Client: My target is thioredoxin from Thioalkalivibrio: MSQSSSADKPGASGDLPALDAGGFHHRLQEVPGAAVVLFTRRGCSACHAMGDALRRWQVEGDAPALFCVDAEVDTALVREFEVFHLPALFVFVDGEYHGPLQTPPRVPLLRQALQARLRLPPEEAP

My starting design is a 72-residue minibinder: NRKMSKERLYRVLARALSFIGYSEEEIKEILDQLFKGELSDEIKEEIDKRIKENKEAAWSLEDLLEIFEENQ

In silico complex, binder last:
């Protein structure tokens, strides 16, 4: 069965699929392996830079599953993950919270940060 | 378990206030007033203004007050 994957519908961060509070945990549990979730909002230039880097990572072909959350709309998720500043990135592994990423918005640094985070044990979810 | 310890709640709120530019001393004063139920409307209005002016802030004044209230 061929997969139509040439373009995703726009979400809160362009082409990244969006998650909301109602589907967040269920959707992530359907993702085997690593997933990275970007908390973002419109009008946030640093958020747009991070979204652009994530989309470039997808083009390079070794990105994890990528998602975004609209922090202006999904305040329940913002509170659950204690997100005080944007952009914020969180890693999930096999649907379970693994920990945050702190990195500039560049693909080599994103790749390095994810690899480093994955070598650490999972943190307790906030 | 939905309740934070008082120590964790303090740190969570302090990080939020630090992000919008309050000094460590101002944060202590604001949070001391909040925990005593004495936080003035004037201070709440200033917090709200700083949050609304910061495009990288992820939460509202209402979110901050709800987090506090839920953990009493």

Where do they meet?

Consultant: Mainly along the target's loop from E82 to L86 and the helix carrying R79. The binder's first helix rests against target F84, a binder loop forms backbone hydrogen bonds with target F84 and L86, and glutamates on the binder's fourth helix pair with target R79. These complexes are modeled, and every binding outcome is a prediction drawn from them, not a measurement.

Client: The first round is Y22F, in a binder loop where the tyrosine has no lasting contact with the target. What happens?

Consultant: The variant is less likely to bind, by the model, and cannot be placed reliably, so the starting sequence remains the working design. Target contacts don't explain this; perhaps the hydroxyl supports the binder's own fold.

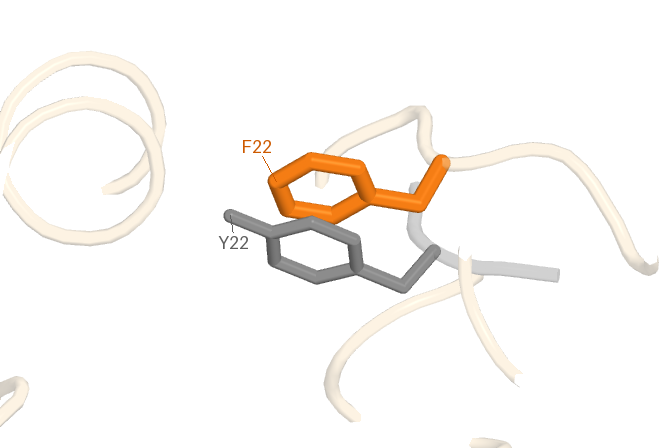
Y22F is shown with the old side chain gray and the new one orange; target residues, blue in other close-ups, are too distant to appear. Throughout, dashed lines are the polar contacts of just the one model drawn; the description keeps to bonds found in a majority of the models.

Client: What about F19P? That loop phenylalanine lies against target H85.

Consultant: It is predicted to be helpful and enters the working design. Proline still touches H85, and binder E56 now also contacts that histidine and hydrogen-bonds to it. Proline's restricted backbone may hold the loop in a suitable shape.

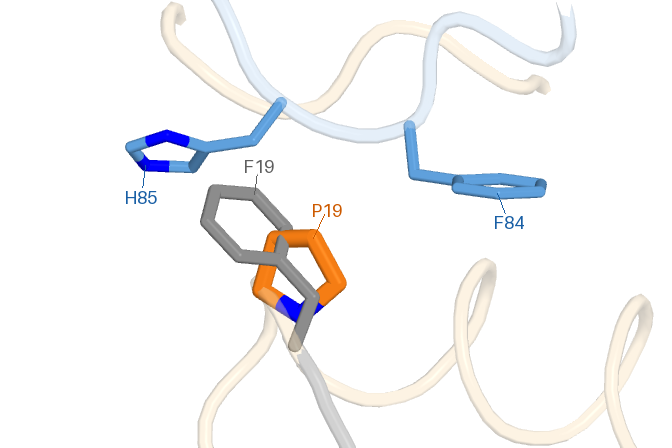
F19P is shown beside target F84 and H85.

Client: And P19L, which offers target H85 a leucine instead?

Consultant: By the model, binding becomes much less likely, so P19 stays. No dependable complex emerges. Since proline outperforms both leucine and phenylalanine, backbone shape probably matters more here than hydrophobic bulk.

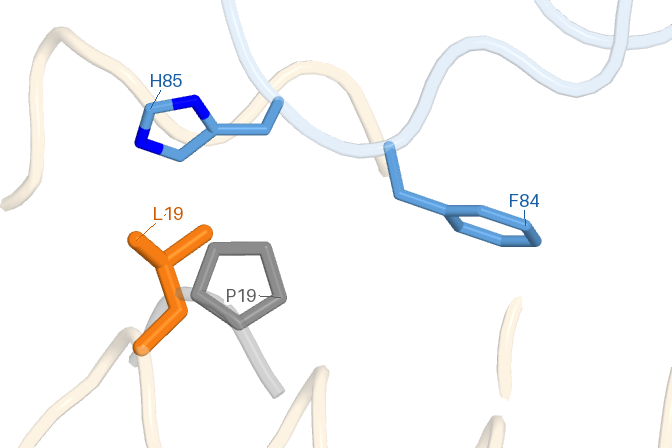
P19L is shown with target F84 and H85.

Client: Suppose P19Y comes with K55H. Binder P19 touches target H85, while the loop residue K55 lies on target G43 and C44, near the similarly charged R41.

Consultant: The pair is predicted to be very harmful and is dropped. The binder's placement becomes uncertain. Losing the proline is a plausible cause, but the two effects cannot be separated.

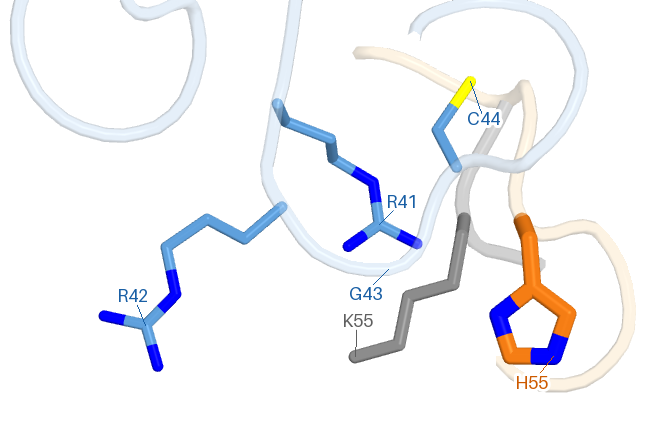
K55H is shown with target R41, R42, G43 and C44.

Client: How does K55G fare? It removes both the charge near target R41 and the side chain beside G43 and C44.

Consultant: That design is far less likely to bind, by the model, and has no clear docking position. Any relief from repulsion seems outweighed by lost packing or glycine's flexibility. The working design keeps K55.

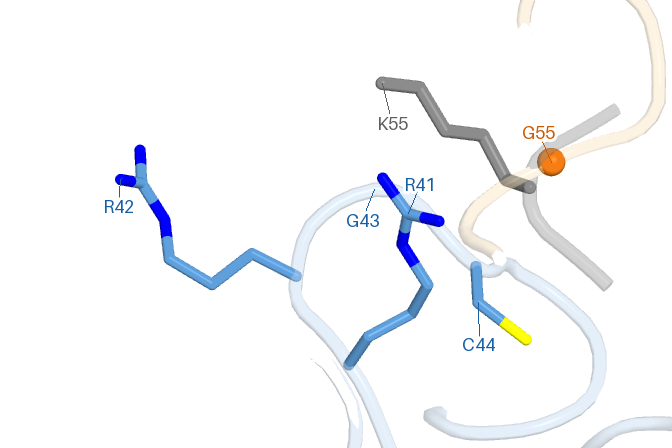
K55G is overlaid on the earlier design's pose, beside target R41, R42, G43 and C44.

Client: Binder A58, in the same loop, nestles against target V83, F84 and L86, with a backbone hydrogen bond to F84. What does A58W do?

Consultant: It is predicted to do severe harm, and alanine stays. The complex loses any well-defined arrangement. With the two backbones this close, there is probably no room for an indole ring.

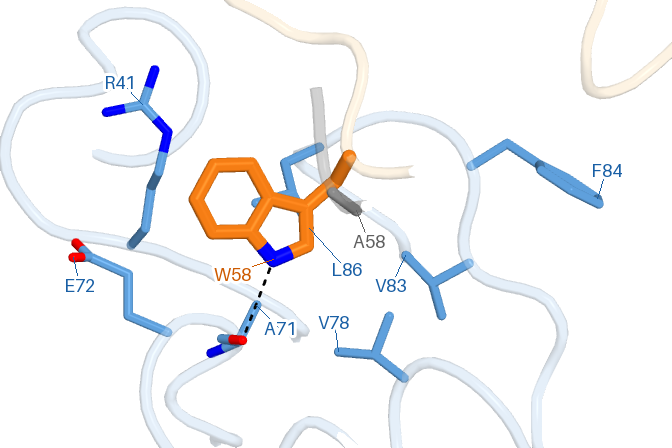
A58W is shown among target R41, A71, E72, V78, V83, F84 and L86.

Client: And A16I, where the first helix touches target F84?

Consultant: It is predicted to be harmless but brings no clear gain, so A16 is retained. Isoleucine touches the same ring, which suggests that extra bulk fits here without adding much.

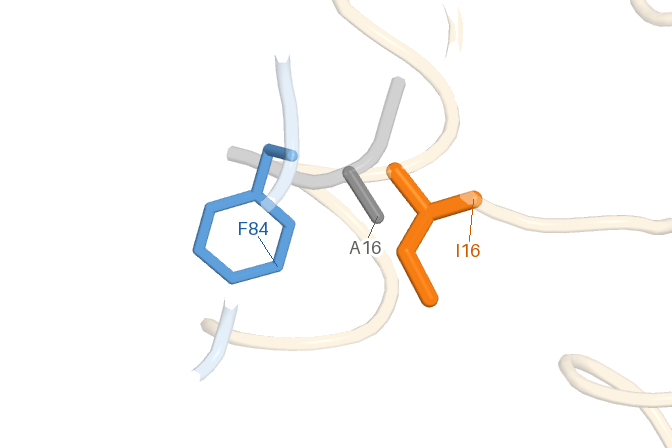
A16I is shown next to target F84.

Client: What about K55P, again replacing the lysine that lies on target G43 and C44 near R41?

Consultant: This version is more likely to bind, by the model, and becomes the working design. P55 keeps the packing, and its backbone hydrogen-bonds to target R41. Like glycine, proline removes the positive charge, but it also stiffens the loop and offers a ring for contact, which may explain their opposite outcomes.

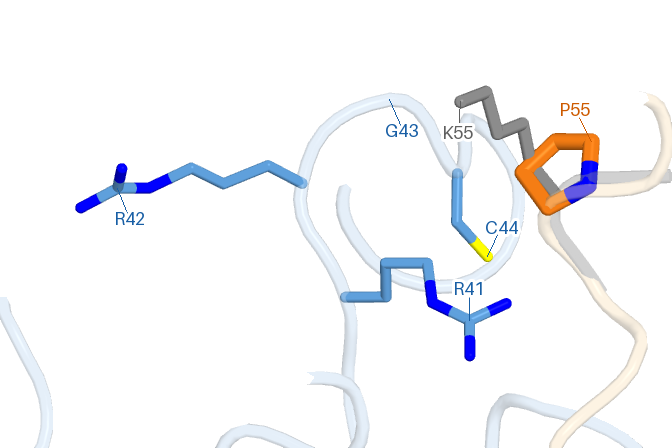
K55P is shown with target R41, R42, G43 and C44.

Client: R8, in the binder's first helix, forms a salt bridge with target E82. What follows from R8E?

Consultant: The reversal is predicted to be strongly harmful and is discarded. No convincing bound arrangement remains, probably because an attraction gives way to repulsion between two carboxylates.

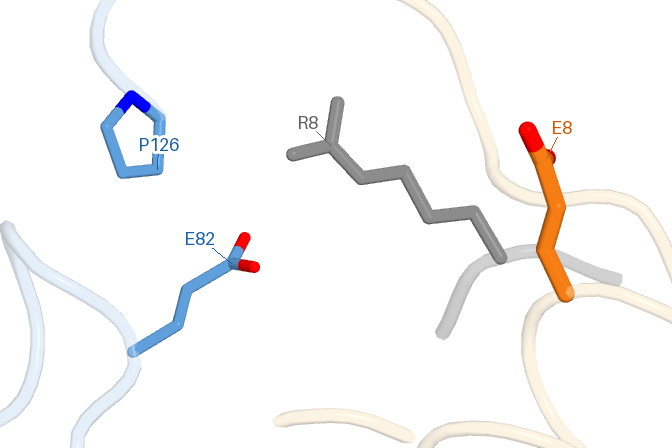
R8E is shown with target E82 and P126.

Client: What of E56M? This loop glutamate touches target L86, and their backbones share a hydrogen bond.

Consultant: By the model, it makes binding less likely, so E56 stays. Methionine keeps the backbone bond and packs against target A46 instead, while binder E66 gains contact with target R79. A polar side chain may simply suit this spot near target H85 better.

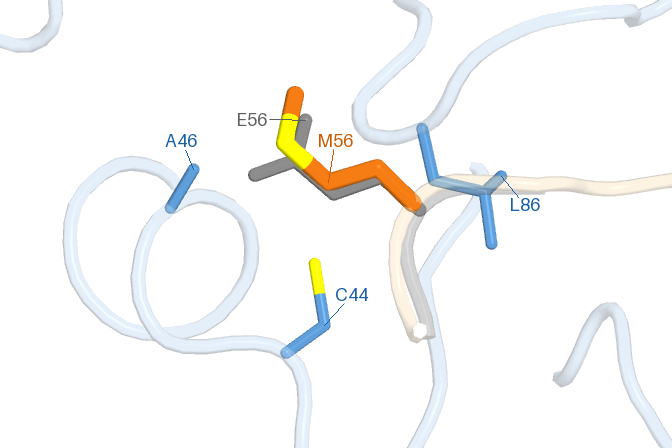
E56M is shown with target C44, A46 and L86.

Client: Binder N54, also in that loop, only grazes target R41. How does N54W turn out?

Consultant: It is predicted to be very damaging and is left out. The binder finds no reliable position. So faint a contact explains little, though tryptophan might crowd the interface or distort the loop.

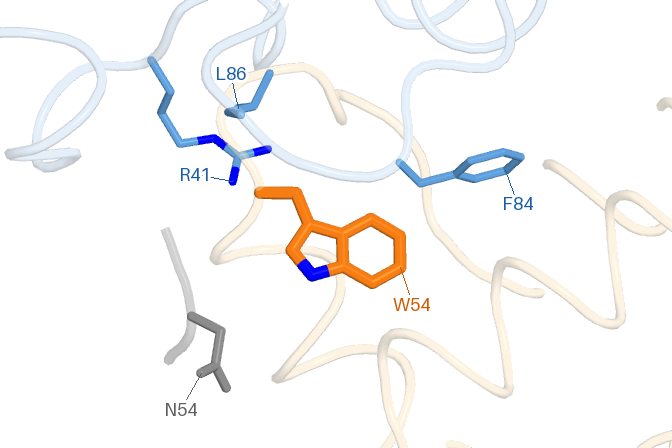
N54W is overlaid on the earlier design's pose, with target R41, F84 and L86.

Client: And R8P, at the arginine that pairs with target E82?

Consultant: The result is much less likely to bind, by the model, so R8 remains. There is no trustworthy complex to inspect, but proline cannot form the salt bridge and may also disrupt the helix.

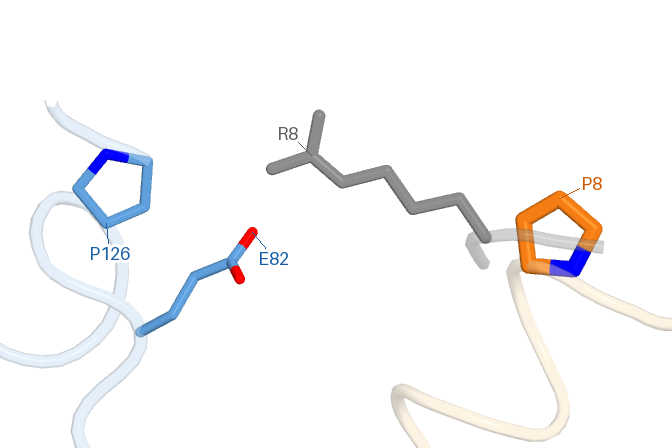
R8P is overlaid on the earlier design's pose, near target E82 and P126.

Client: Take P55H with E56Y. Binder P55 touches target G43 and C44 and bonds to R41, while binder E56 meets target L86 through packing and a backbone bond.

Consultant: Together they are predicted to be highly harmful, and neither is kept. How the chains would meet is unclear. Lost rigidity or crowding by two aromatic rings could be responsible, but this round isolates neither edit.

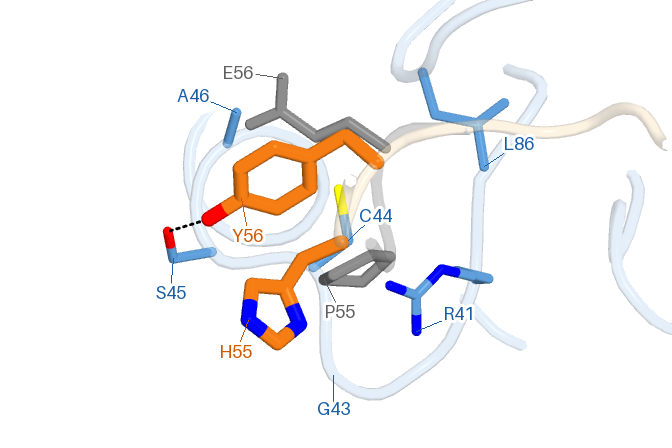
P55H and E56Y are shown with target R41, G43, C44, S45, A46 and L86.

Client: What about L64I, in the binder's fourth helix? The leucine makes no consistent target contact.

Consultant: The edit is predicted to help, and the working design takes it. Isoleucine has no consistent target contact either, so the interface offers no explanation. Packing within the binder may change.

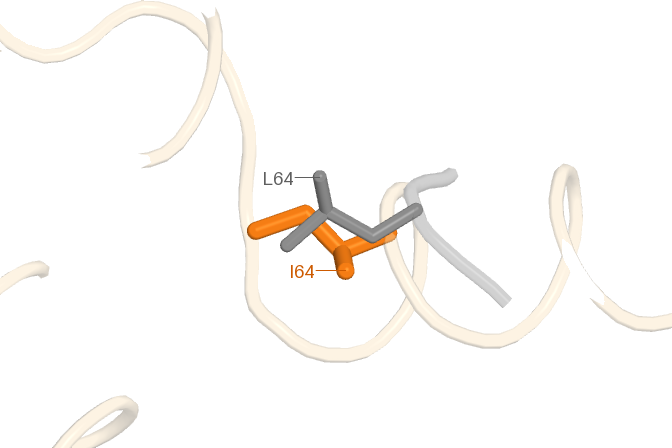
L64I is shown with no target residue near enough to draw.

Client: Now R8K with A58L. Binder R8 pairs with target E82, and binder A58 sits against target V83, F84 and L86, bonded to the F84 backbone.

Consultant: By the model, this combination is far less likely to bind, and it is set aside. The binder shifts: K8 pairs with target E124 and bonds to the backbone of A125, while L58 adds contact with target V78. Binder R15 takes over target E82, and binder A16 and N54 hydrogen-bond to target H85. However, binder P55 leaves target G43 and C44, and binder E70 loses its salt bridge to target R79. The new contacts apparently fail to compensate.

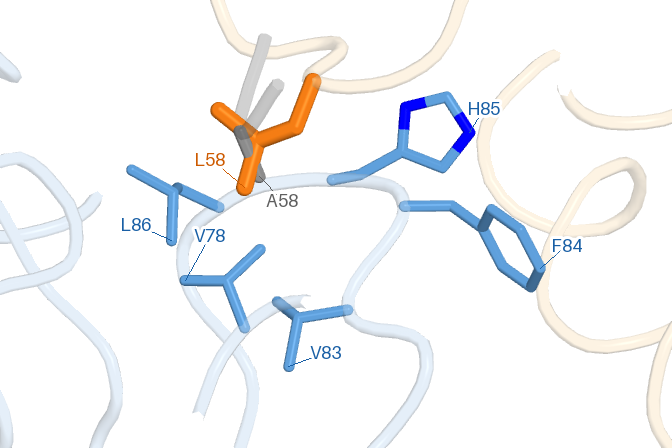
A58L, from the paired edit, is shown with target V78, V83, F84, H85 and L86.

Client: And A58L alone, starting from those same contacts with target V83, F84 and L86?

Consultant: It too is predicted to be very harmful, so A58 stays, and the harm needs no help from R8K. Leucine again reaches target V78, and binder R15, A16 and I64 gain contacts with target E82, H85 and F84, respectively. Yet binder P55 again loses target G43 and C44. Leucine probably wedges the loop away, consistent with tryptophan being too large.

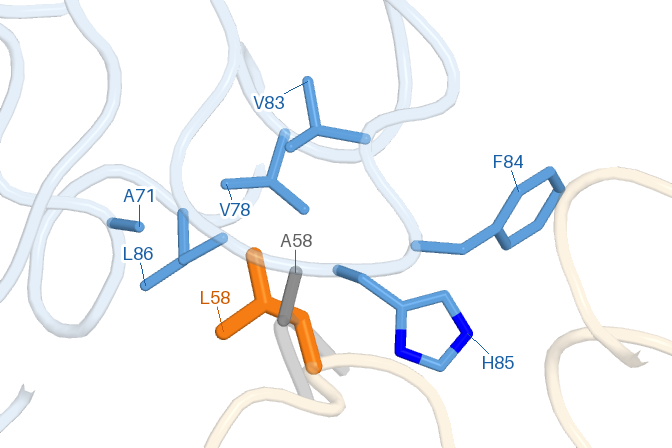
A58L is shown with target A71, V78, V83, F84, H85 and L86.

Client: How about V12I with I67V? In the binder's first helix V12 touches target F84, and in its fourth I67 touches target R79.

Consultant: The pair makes binding more likely, by the model, and both join the working design. Each residue keeps its partner. Adding one carbon by F84 and removing one by R79 may refine the fit, though neither edit can be credited alone.

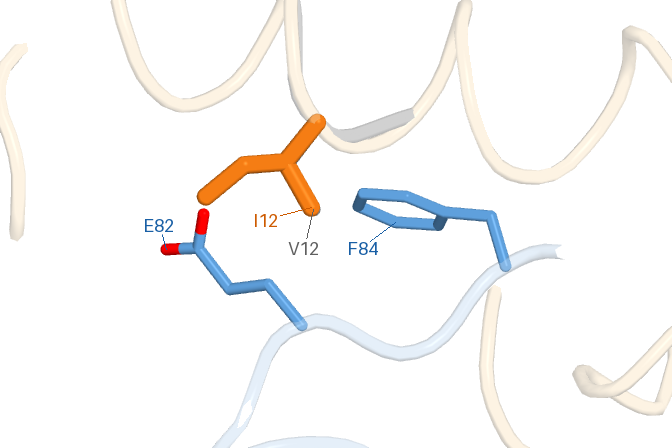
V12I is shown with target E82 and F84.

Client: Which design is best overall?

Consultant: The one carrying V12I, F19P, K55P, L64I and I67V. It has a confidently modeled interface and is predicted to be far more likely to bind than the starting design. Its sequence is: NRKMSKERLYRILARALSPIGYSEEEIKEILDQLFKGELSDEIKEEIDKRIKENPEAAWSLEDILEVFEENQ

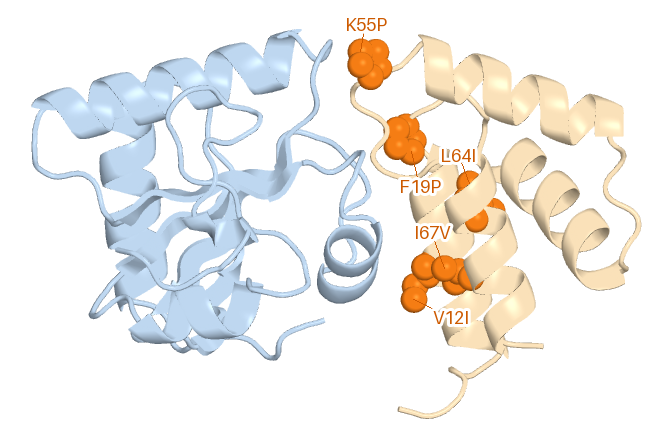
The final complex is shown with the target pale blue, the binder pale orange and side chains changed from the start as orange spheres.

Client: So what does this target want from a binder?

Consultant: The predictions favor nonpolar packing around target F84, supplied by binder I12, A16, W59 and probably the carbon chain of R15. They also favor a close-fitting loop, with binder E56 and A58 bonding backbone to backbone with target L86 and F84. Binder position 58 does best small, and position 56 as a glutamate that can hydrogen-bond to target H85. Proline suits binder loop positions 19, against target H85, and 55, beside target R41, G43 and C44.

Complementary charges surround that center: binder R8 pairs with target E82, and binder D63, E66 and E70 with target R79. The predictions argue against bulk at binder positions 54 and 58, glycine at 55, methionine at 56, glutamate or proline at 8, and replacing P19. They also favor keeping Y22, even though it has no steady partner on the target.